Researcher: The target is a MarR family transcriptional regulator from Streptomyces, possibly just one domain of it. The site is mostly helical, and the binder is a nanobody.

Target: MITPTKGIAPDRCLLAVGAQVLLQLDEPRSVSQTWARLKTWRAGHGHSSPVSFGWFVLALDVLYSMGAIELDQDILVARSMHAAPLER

Starting nanobody: EVQLVESGGGLVQPGGSLRLSCAASGRTFGIFAMGWFRQAPGQEREFVALITLRLGLTDYSDSAKGRFTISRDNAKNTVYLQMNSLKPEDTGVYFCAASSRFSVDFDYWGQGTQVTVSS

The two are predicted to dock like this:
């Protein structure tokens, strides 16, 4: 038995969760607040596949590696102003 | 290709402590999380703890909270599991696992190290 995500293109699933996380960061929020908000949001938008907390923290690490978020003292902040590749 | 090597298992008395180590080698640049699972004979493999390698975020099973601590040494691509207040029900084979950026599951596994908690 493998998890349902094993048979799905992992980059699309992980990117989808990452995008959903970014929707929860309309303002800075703690990791736990963001997680609680994501779970509520997914339930309200018909997402029947559960997302584990482990999957959530993995998505945060990926978002950080892409420059999409920062974490400072348990507070997550969305970033978009450093997306231009030429300036880096 | 990533290789994971566990060490630190052994026999310990109830209430004792052990520190497990897992060294990752090979093409480790794509690893986003490492963690520990355990398996008692005849049982399914059970999540124990994970740590993300860039942000250092952790997650623990209910049975591990308060007794076990996962940590990392980024310079050595190594994670540790400090296990305190060990109980006989913690007995099992402990597997190190790693998750790559191409999978939300743990897709690399070590061979496991035996932990036995017995008087």

How do they meet?

Modeller: The structures and binding effects are all computed, not measured. Numbering runs sequentially along each chain. The binder's CDR2 surrounds target Asp61, hydrogen bonding to it, and covers a hydrophobic patch that includes Val57, Leu60, Tyr64 and Leu71. CDR1 and CDR3 add contacts nearby.

Researcher: Is L55H/V104W a neutral change for binding?

Modeller: No, it's predicted to be very detrimental. Binder Leu55, in CDR2, lies against target Leu60, Tyr64 and Leu71, and its backbone bonds to Asp61. Binder Val104, in CDR3, touches target Leu14 and Trp55. The variant has no reliable pose, and either histidine's polarity or tryptophan's bulk could be responsible.

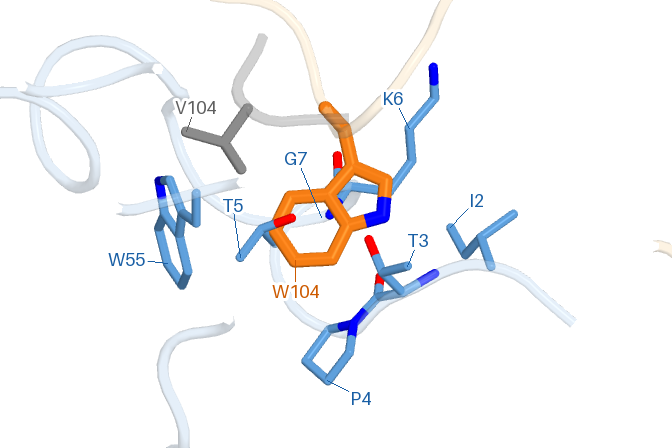
V104W overlaid on the earlier pose near target Pro4 and Trp55, with the old side chain gray, the new one orange and target residues blue. Only one of the repeated predictions is pictured each time, with dashes for its possible hydrogen bonds; only those that persist from model to model count as bonds in the text.

Researcher: Does binding get worse or better with F32I/L55R?

Modeller: Much worse, most likely, with no dependable pose. Binder Phe32, in CDR1, rests on target Leu58, Asp61 and Val62. Isoleucine removes that ring while arginine brings charge to the hydrophobic patch, and their effects can't be separated.

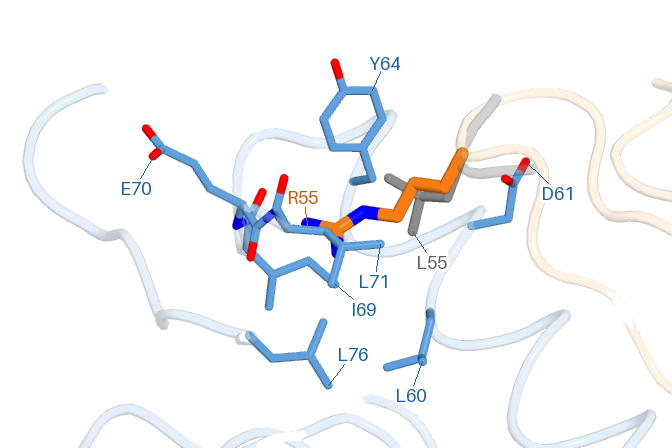
L55R overlaid on the earlier pose near target Leu60, Tyr64 and Leu71.

Researcher: How does binding shift, if at all, with F102L?

Modeller: It's predicted to stay about level. Binder Phe102, in CDR3, only grazes target Pro10, and leucine only grazes Leu14, so the ring seems to contribute little here. The starting design remains the incumbent, the best so far.

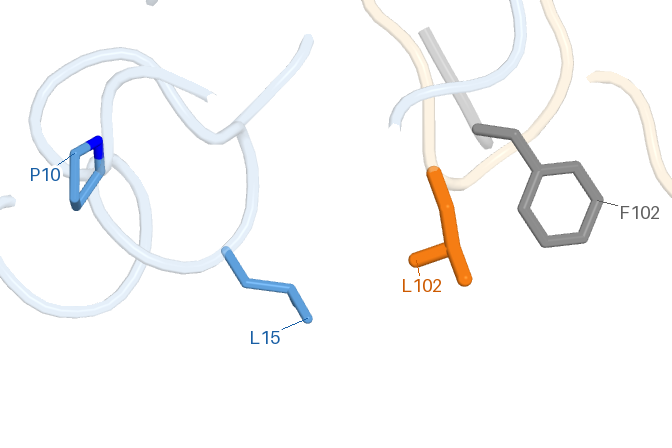
F102L with target Pro10 and Leu15.

Researcher: How does L57I/D105E fare against the incumbent?

Modeller: Far worse in the prediction, which can't place it confidently. Binder Leu57, in CDR2, sits against target Val57, Leu60 and Leu71, whereas Asp105, in CDR3, has no lasting contact. Isoleucine's earlier branching may spoil the fit, but this step doesn't isolate it.

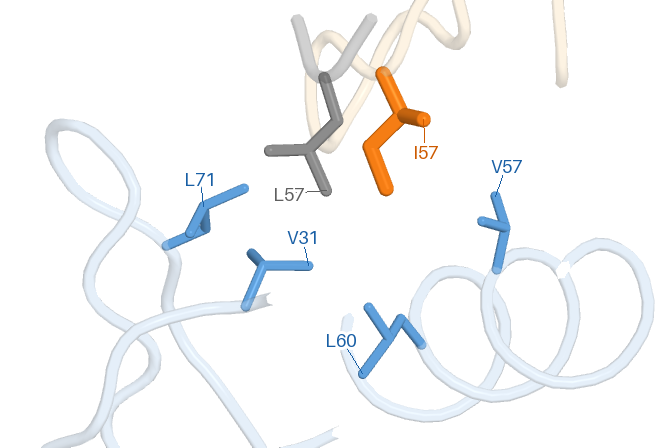
L57I with target Val31, Val57, Leu60 and Leu71.

Researcher: Is L55F alone neutral?

Modeller: No, the predicted loss is large, and no convincing pose emerges. Phenylalanine is hydrophobic like leucine, so shape presumably matters too beside target Leu60, Tyr64 and Leu71.

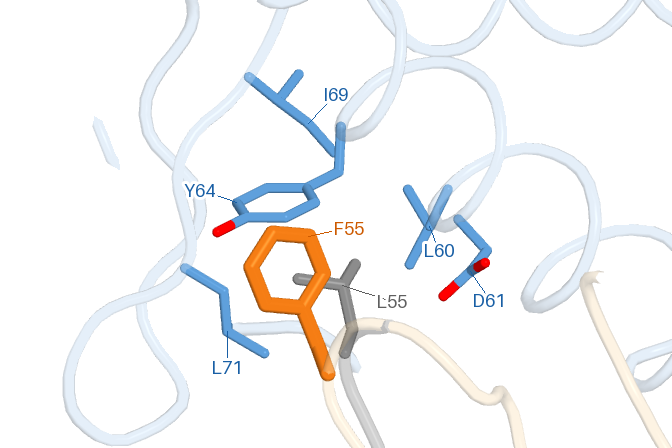
L55F overlaid on the earlier pose near target Leu60, Tyr64 and Leu71.

Researcher: Is T52N worse or better?

Modeller: Much worse, most likely. Binder Thr52, in CDR2, touches target Val57 and hydrogen bonds to Asp61. Asparagine gives no trustworthy pose. It can donate hydrogen bonds, but perhaps can't match threonine's compact pairing of hydroxyl and methyl.

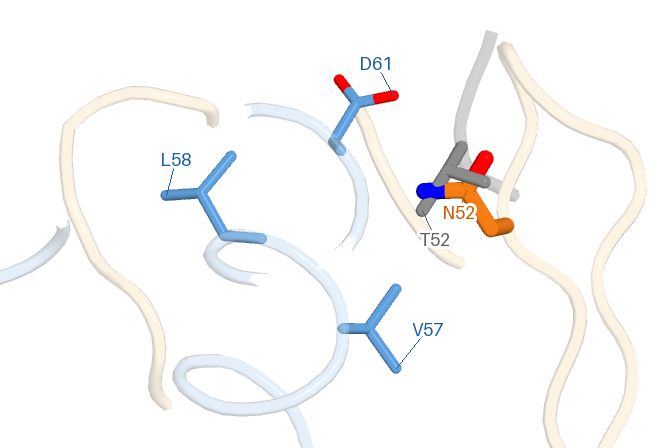
T52N with target Val57, Leu58 and Asp61.

Researcher: What shift comes with L55I/F102L?

Modeller: Predicted binding drops sharply, and the pose becomes uncertain. F102L alone is about neutral, so suspicion falls on L55I. Even leucine's isomer seems a poor match for target Leu60, Tyr64 and Leu71.

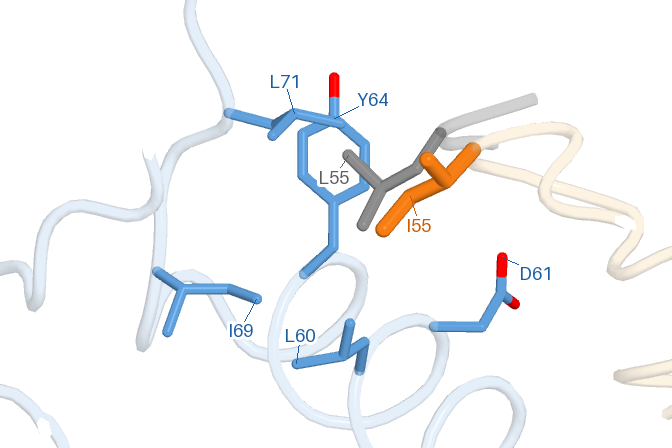
L55I with target Leu60, Tyr64 and Leu71.

Researcher: How does L50F/F102D fare?

Modeller: It's expected to fare far worse, with no settled pose. Binder Leu50, in CDR2, merely brushes target Gly54 and Val57, and Phe102 brushes Pro10. Added bulk or added charge might hurt, but such light contacts don't explain the loss.

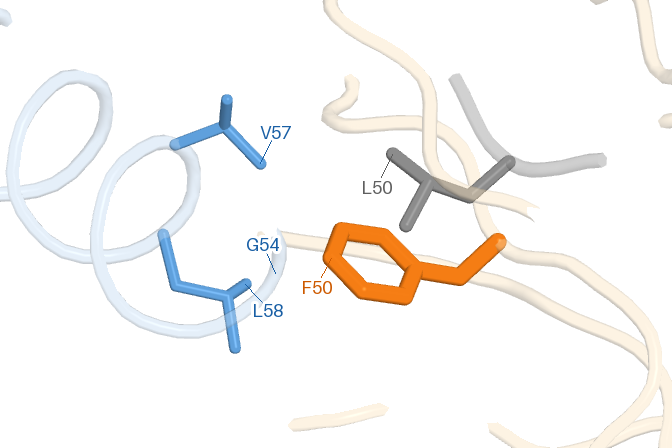
L50F with target Gly54, Val57 and Leu58.

Researcher: Is L50D/L55Y a neutral change?

Modeller: No, it's strongly detrimental in the model, leaving no credible pose. Aspartate puts a charge near target Val57, and tyrosine replaces the leucine lying against target Leu60 and Tyr64. Either could be the cause.

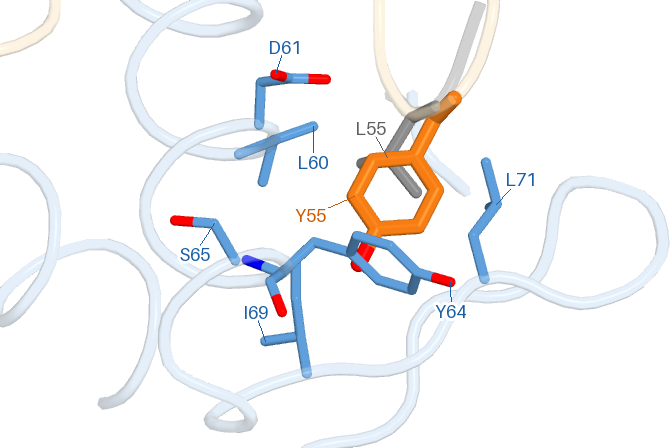
L55Y overlaid on the earlier pose near target Leu60, Tyr64 and Leu71.

Researcher: Does F32N make binding worse or better?

Modeller: Better, most likely, and it becomes the incumbent. Where binder Phe32 touches target Leu58, Asp61 and Val62, asparagine touches only Asp61. The contacts don't account for the gain, though a smaller polar group may sit more comfortably beside that carboxylate.

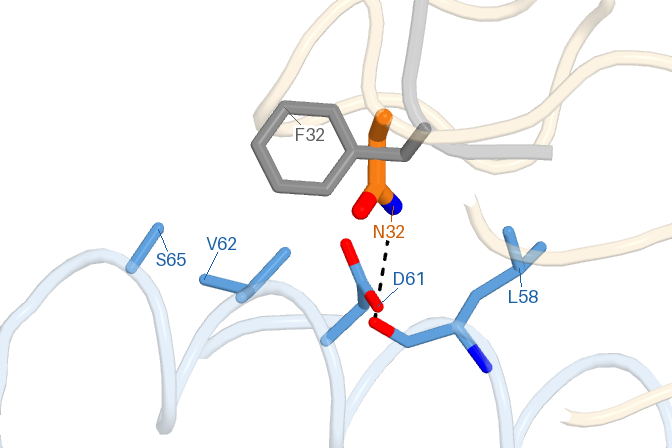
F32N with target Leu58, Asp61 and Val62.

Researcher: Which way, if any, does D59Q shift it?

Modeller: Steeply downward, by prediction. In the incumbent, binder Asp59 in CDR2 lies against target Phe53 and Gly54 and hydrogen bonds to the Gly54 backbone. Glutamine, longer and uncharged, yields no reliable pose, plausibly because it can't reproduce that bond.

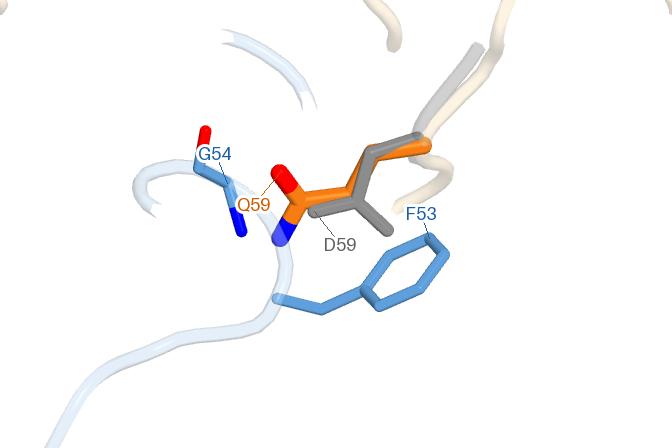
D59Q with target Phe53 and Gly54.

Researcher: How does S99N/S103F compare with the incumbent?

Modeller: It's predicted to fare better, and both CDR3 mutations carry forward. Binder Ser99 has no stable contact, while asparagine reaches target Leu58. Binder Ser103 skims target Leu14 and Leu58, while phenylalanine skims Ile8, Cys13 and Leu15. The pose moves, bringing binder Leu50 onto target Gly54 and loosening binder Val104 from target Leu14 and Trp55. The credit belongs to the pair.

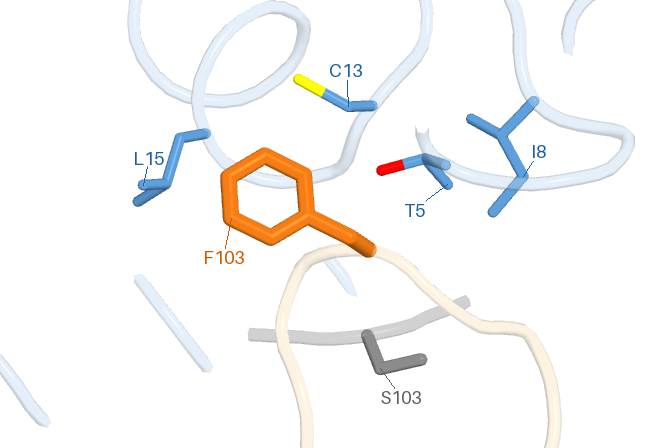
S103F near target Ile8, Cys13 and Leu15, with the old binder overlaid on the new pose.

Researcher: Is R54F/L55F neutral?

Modeller: Yes, roughly neutral as modelled, so the incumbent stays. Binder Arg54, in CDR2, forms a salt bridge with target Asp61. Phenylalanine gives that up but keeps the backbone bond and the packing on Asp61, Tyr64 and Ser65. Binder Phe55 adds target Ile69 and stops packing on Asp61.

Elsewhere, binder Asn32 and Leu53 gain hydrogen bonds, to the target's Leu58 backbone and Asp61 respectively, and Thr52 reaches Leu58. Binder Leu50 leaves target Gly54, and binder Leu57 leaves target Leu60. The gains and losses may cancel.

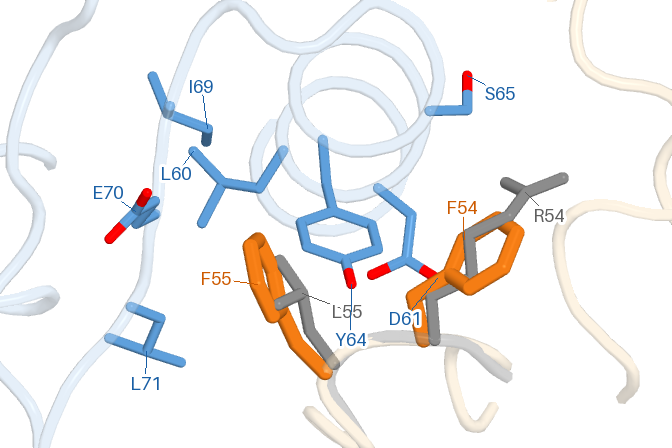
R54F/L55F with target Asp61, Tyr64, Ser65 and Ile69.

Researcher: Is binding worse or better with N32M/R101F?

Modeller: Worse, most likely. Binder Asn32 now rests on target Val62, as does methionine. In CDR3, Arg101 grazes target Leu14, whereas phenylalanine lies on Ser65. The pose shifts: binder Arg54 trades packing on Ser65 for a hydrogen bond, and Val104 regains target Trp55. These contacts don't clearly explain the decline or implicate either mutation.

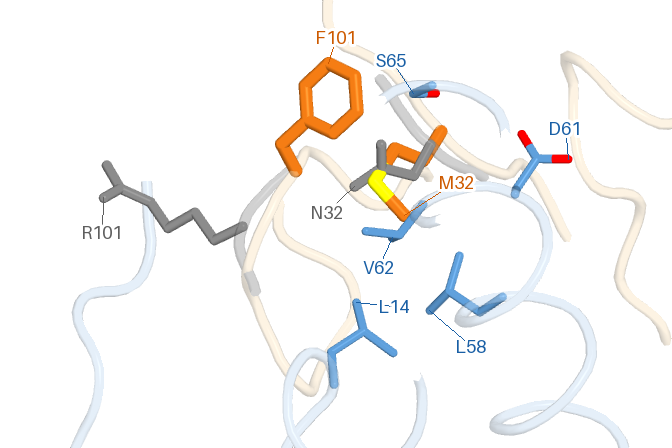
N32M/R101F with target Leu14, Val62 and Ser65.

Researcher: How does L55F alone shift binding in this incumbent?

Modeller: Far downward, the model says. The ring keeps leucine's contacts and adds target Ile69, but binder Leu57 loses target Leu60. That also happens in the roughly neutral R54F/L55F, so it can't be the whole explanation. R54F apparently offsets the cost of Phe55.

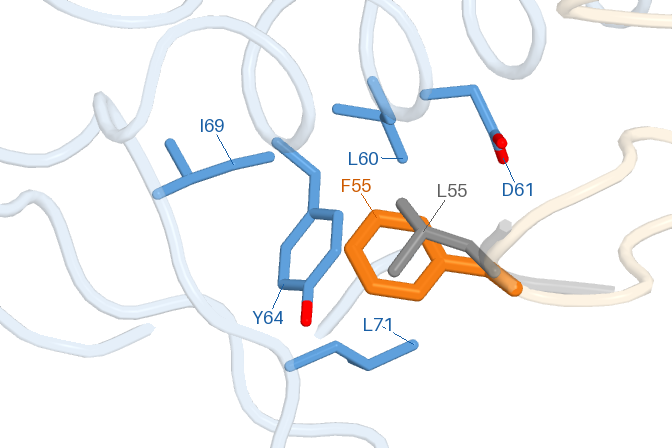
L55F with target Leu60, Tyr64, Ile69 and Leu71.

Researcher: And how does L55Y fare?

Modeller: Far worse, by prediction, with no dependable pose. Binder Leu55 nestles among target Leu60, Asp61, Tyr64 and Leu71. As with L55F alone, a rigid ring seems to suit that space poorly.

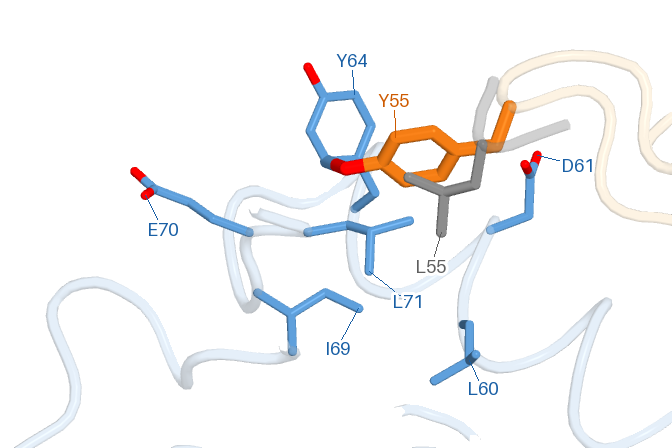
L55Y with target Leu60, Asp61, Tyr64 and Leu71.

Researcher: Is D59L neutral for binding?

Modeller: No, it's expected to be highly detrimental, and the pose is unresolved. Leucine might pack on target Phe53, but its side chain can't hydrogen bond to Gly54. Together with D59Q, this suggests a need for aspartate's short, charged acceptor.

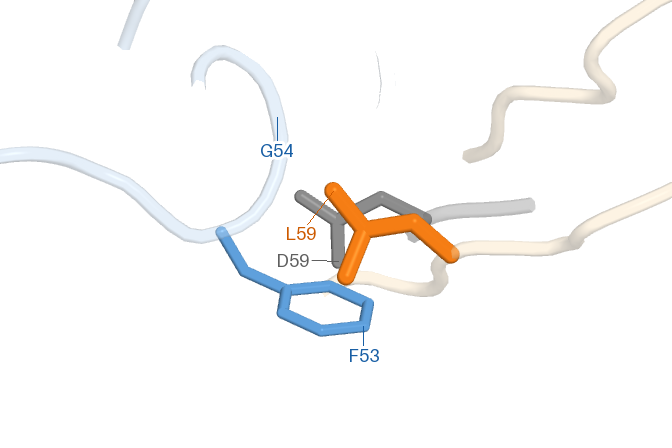
D59L with target Phe53 and Gly54.

Researcher: Does G30S/V104P make it worse or better?

Modeller: Better, most likely, giving a new incumbent. Position 30, in CDR1, makes no persistent contact either way. Binder Val104 only brushes target Ile8 and Trp55, whereas proline packs against Leu14 and Trp55. Binder Phe103 settles onto target Ile8, while Leu50 leaves target Gly54. Both mutations could stiffen their loops, so proline can't take sole credit.

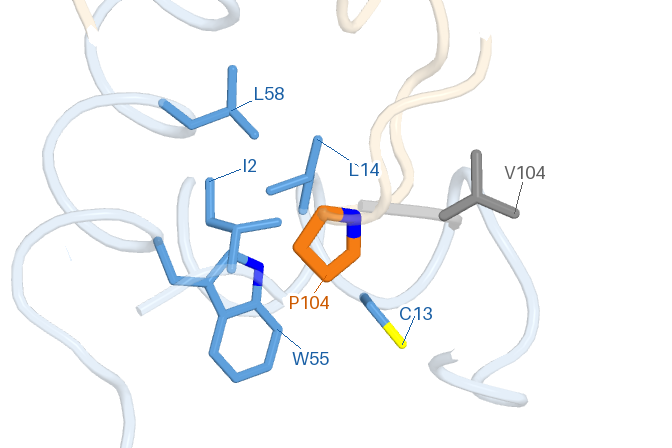
V104P near target Leu14, Trp55 and Leu58, with the old binder overlaid on the new pose.

Researcher: How does binding shift with T52Y?

Modeller: It's predicted to fall a long way, with no convincing pose. Tyrosine keeps a hydroxyl but holds it much farther out than binder Thr52 does. As with asparagine, the fit against target Val57 and the bond to Asp61 probably suffer.

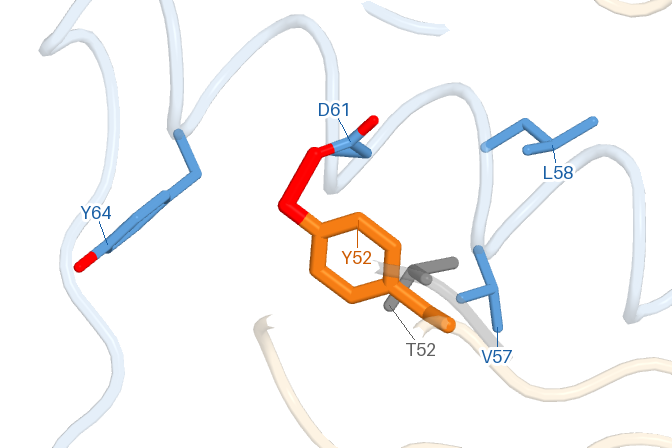
T52Y with target Val57, Leu58, Asp61 and Tyr64.

Researcher: Which design comes out best overall?

Modeller: The one carrying G30S/F32N/S99N/S103F/V104P. It's predicted to bind far better than the start, with moderate confidence in the interface.

Final nanobody: EVQLVESGGGLVQPGGSLRLSCAASGRTFSINAMGWFRQAPGQEREFVALITLRLGLTDYSDSAKGRFTISRDNAKNTVYLQMNSLKPEDTGVYFCAANSRFFPDFDYWGQGTQVTVSS

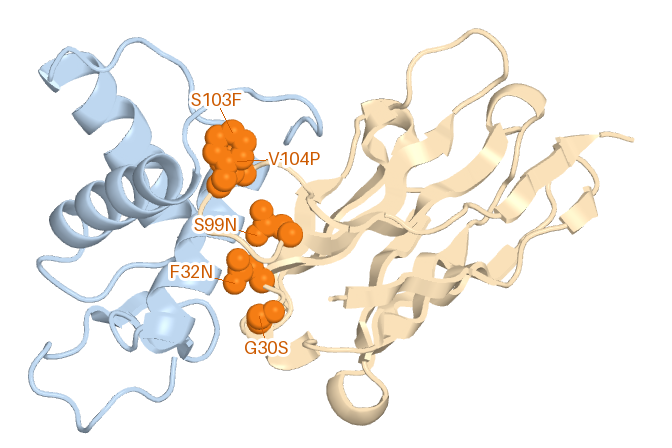
The whole final complex, with the target pale blue, the binder pale orange and side chains that differ from the start as orange spheres.

Researcher: So what does this target want from a binder?

Modeller: The predictions favor keeping the CDR2 core. Binder Thr52 offers target Asp61 a compact hydrogen bond donor. Arg54 adds a salt bridge, though that proves dispensable in R54F/L55F, and the backbones at 54 and 55 also bond to Asp61. Leucines at 55 and 57 cover the target's Val57, Leu60, Tyr64 and Leu71, and binder Asp59 bonds to the target's Gly54 backbone.

Around that core, they favor asparagine over phenylalanine at binder position 32. In CDR3 they favor, as parts of paired mutations, Asn99 against target Leu58, and hydrophobic rings from Phe103 on target Ile8 and Cys13 and Pro104 on target Leu14 and Trp55. Binder Phe102 ends up against target Leu15 and Val62, bonded backbone to backbone with Leu14.

They argue against larger side chains at binder position 52, a longer or nonpolar replacement for Asp59, and swapping Leu55 on its own, even for another hydrophobic residue.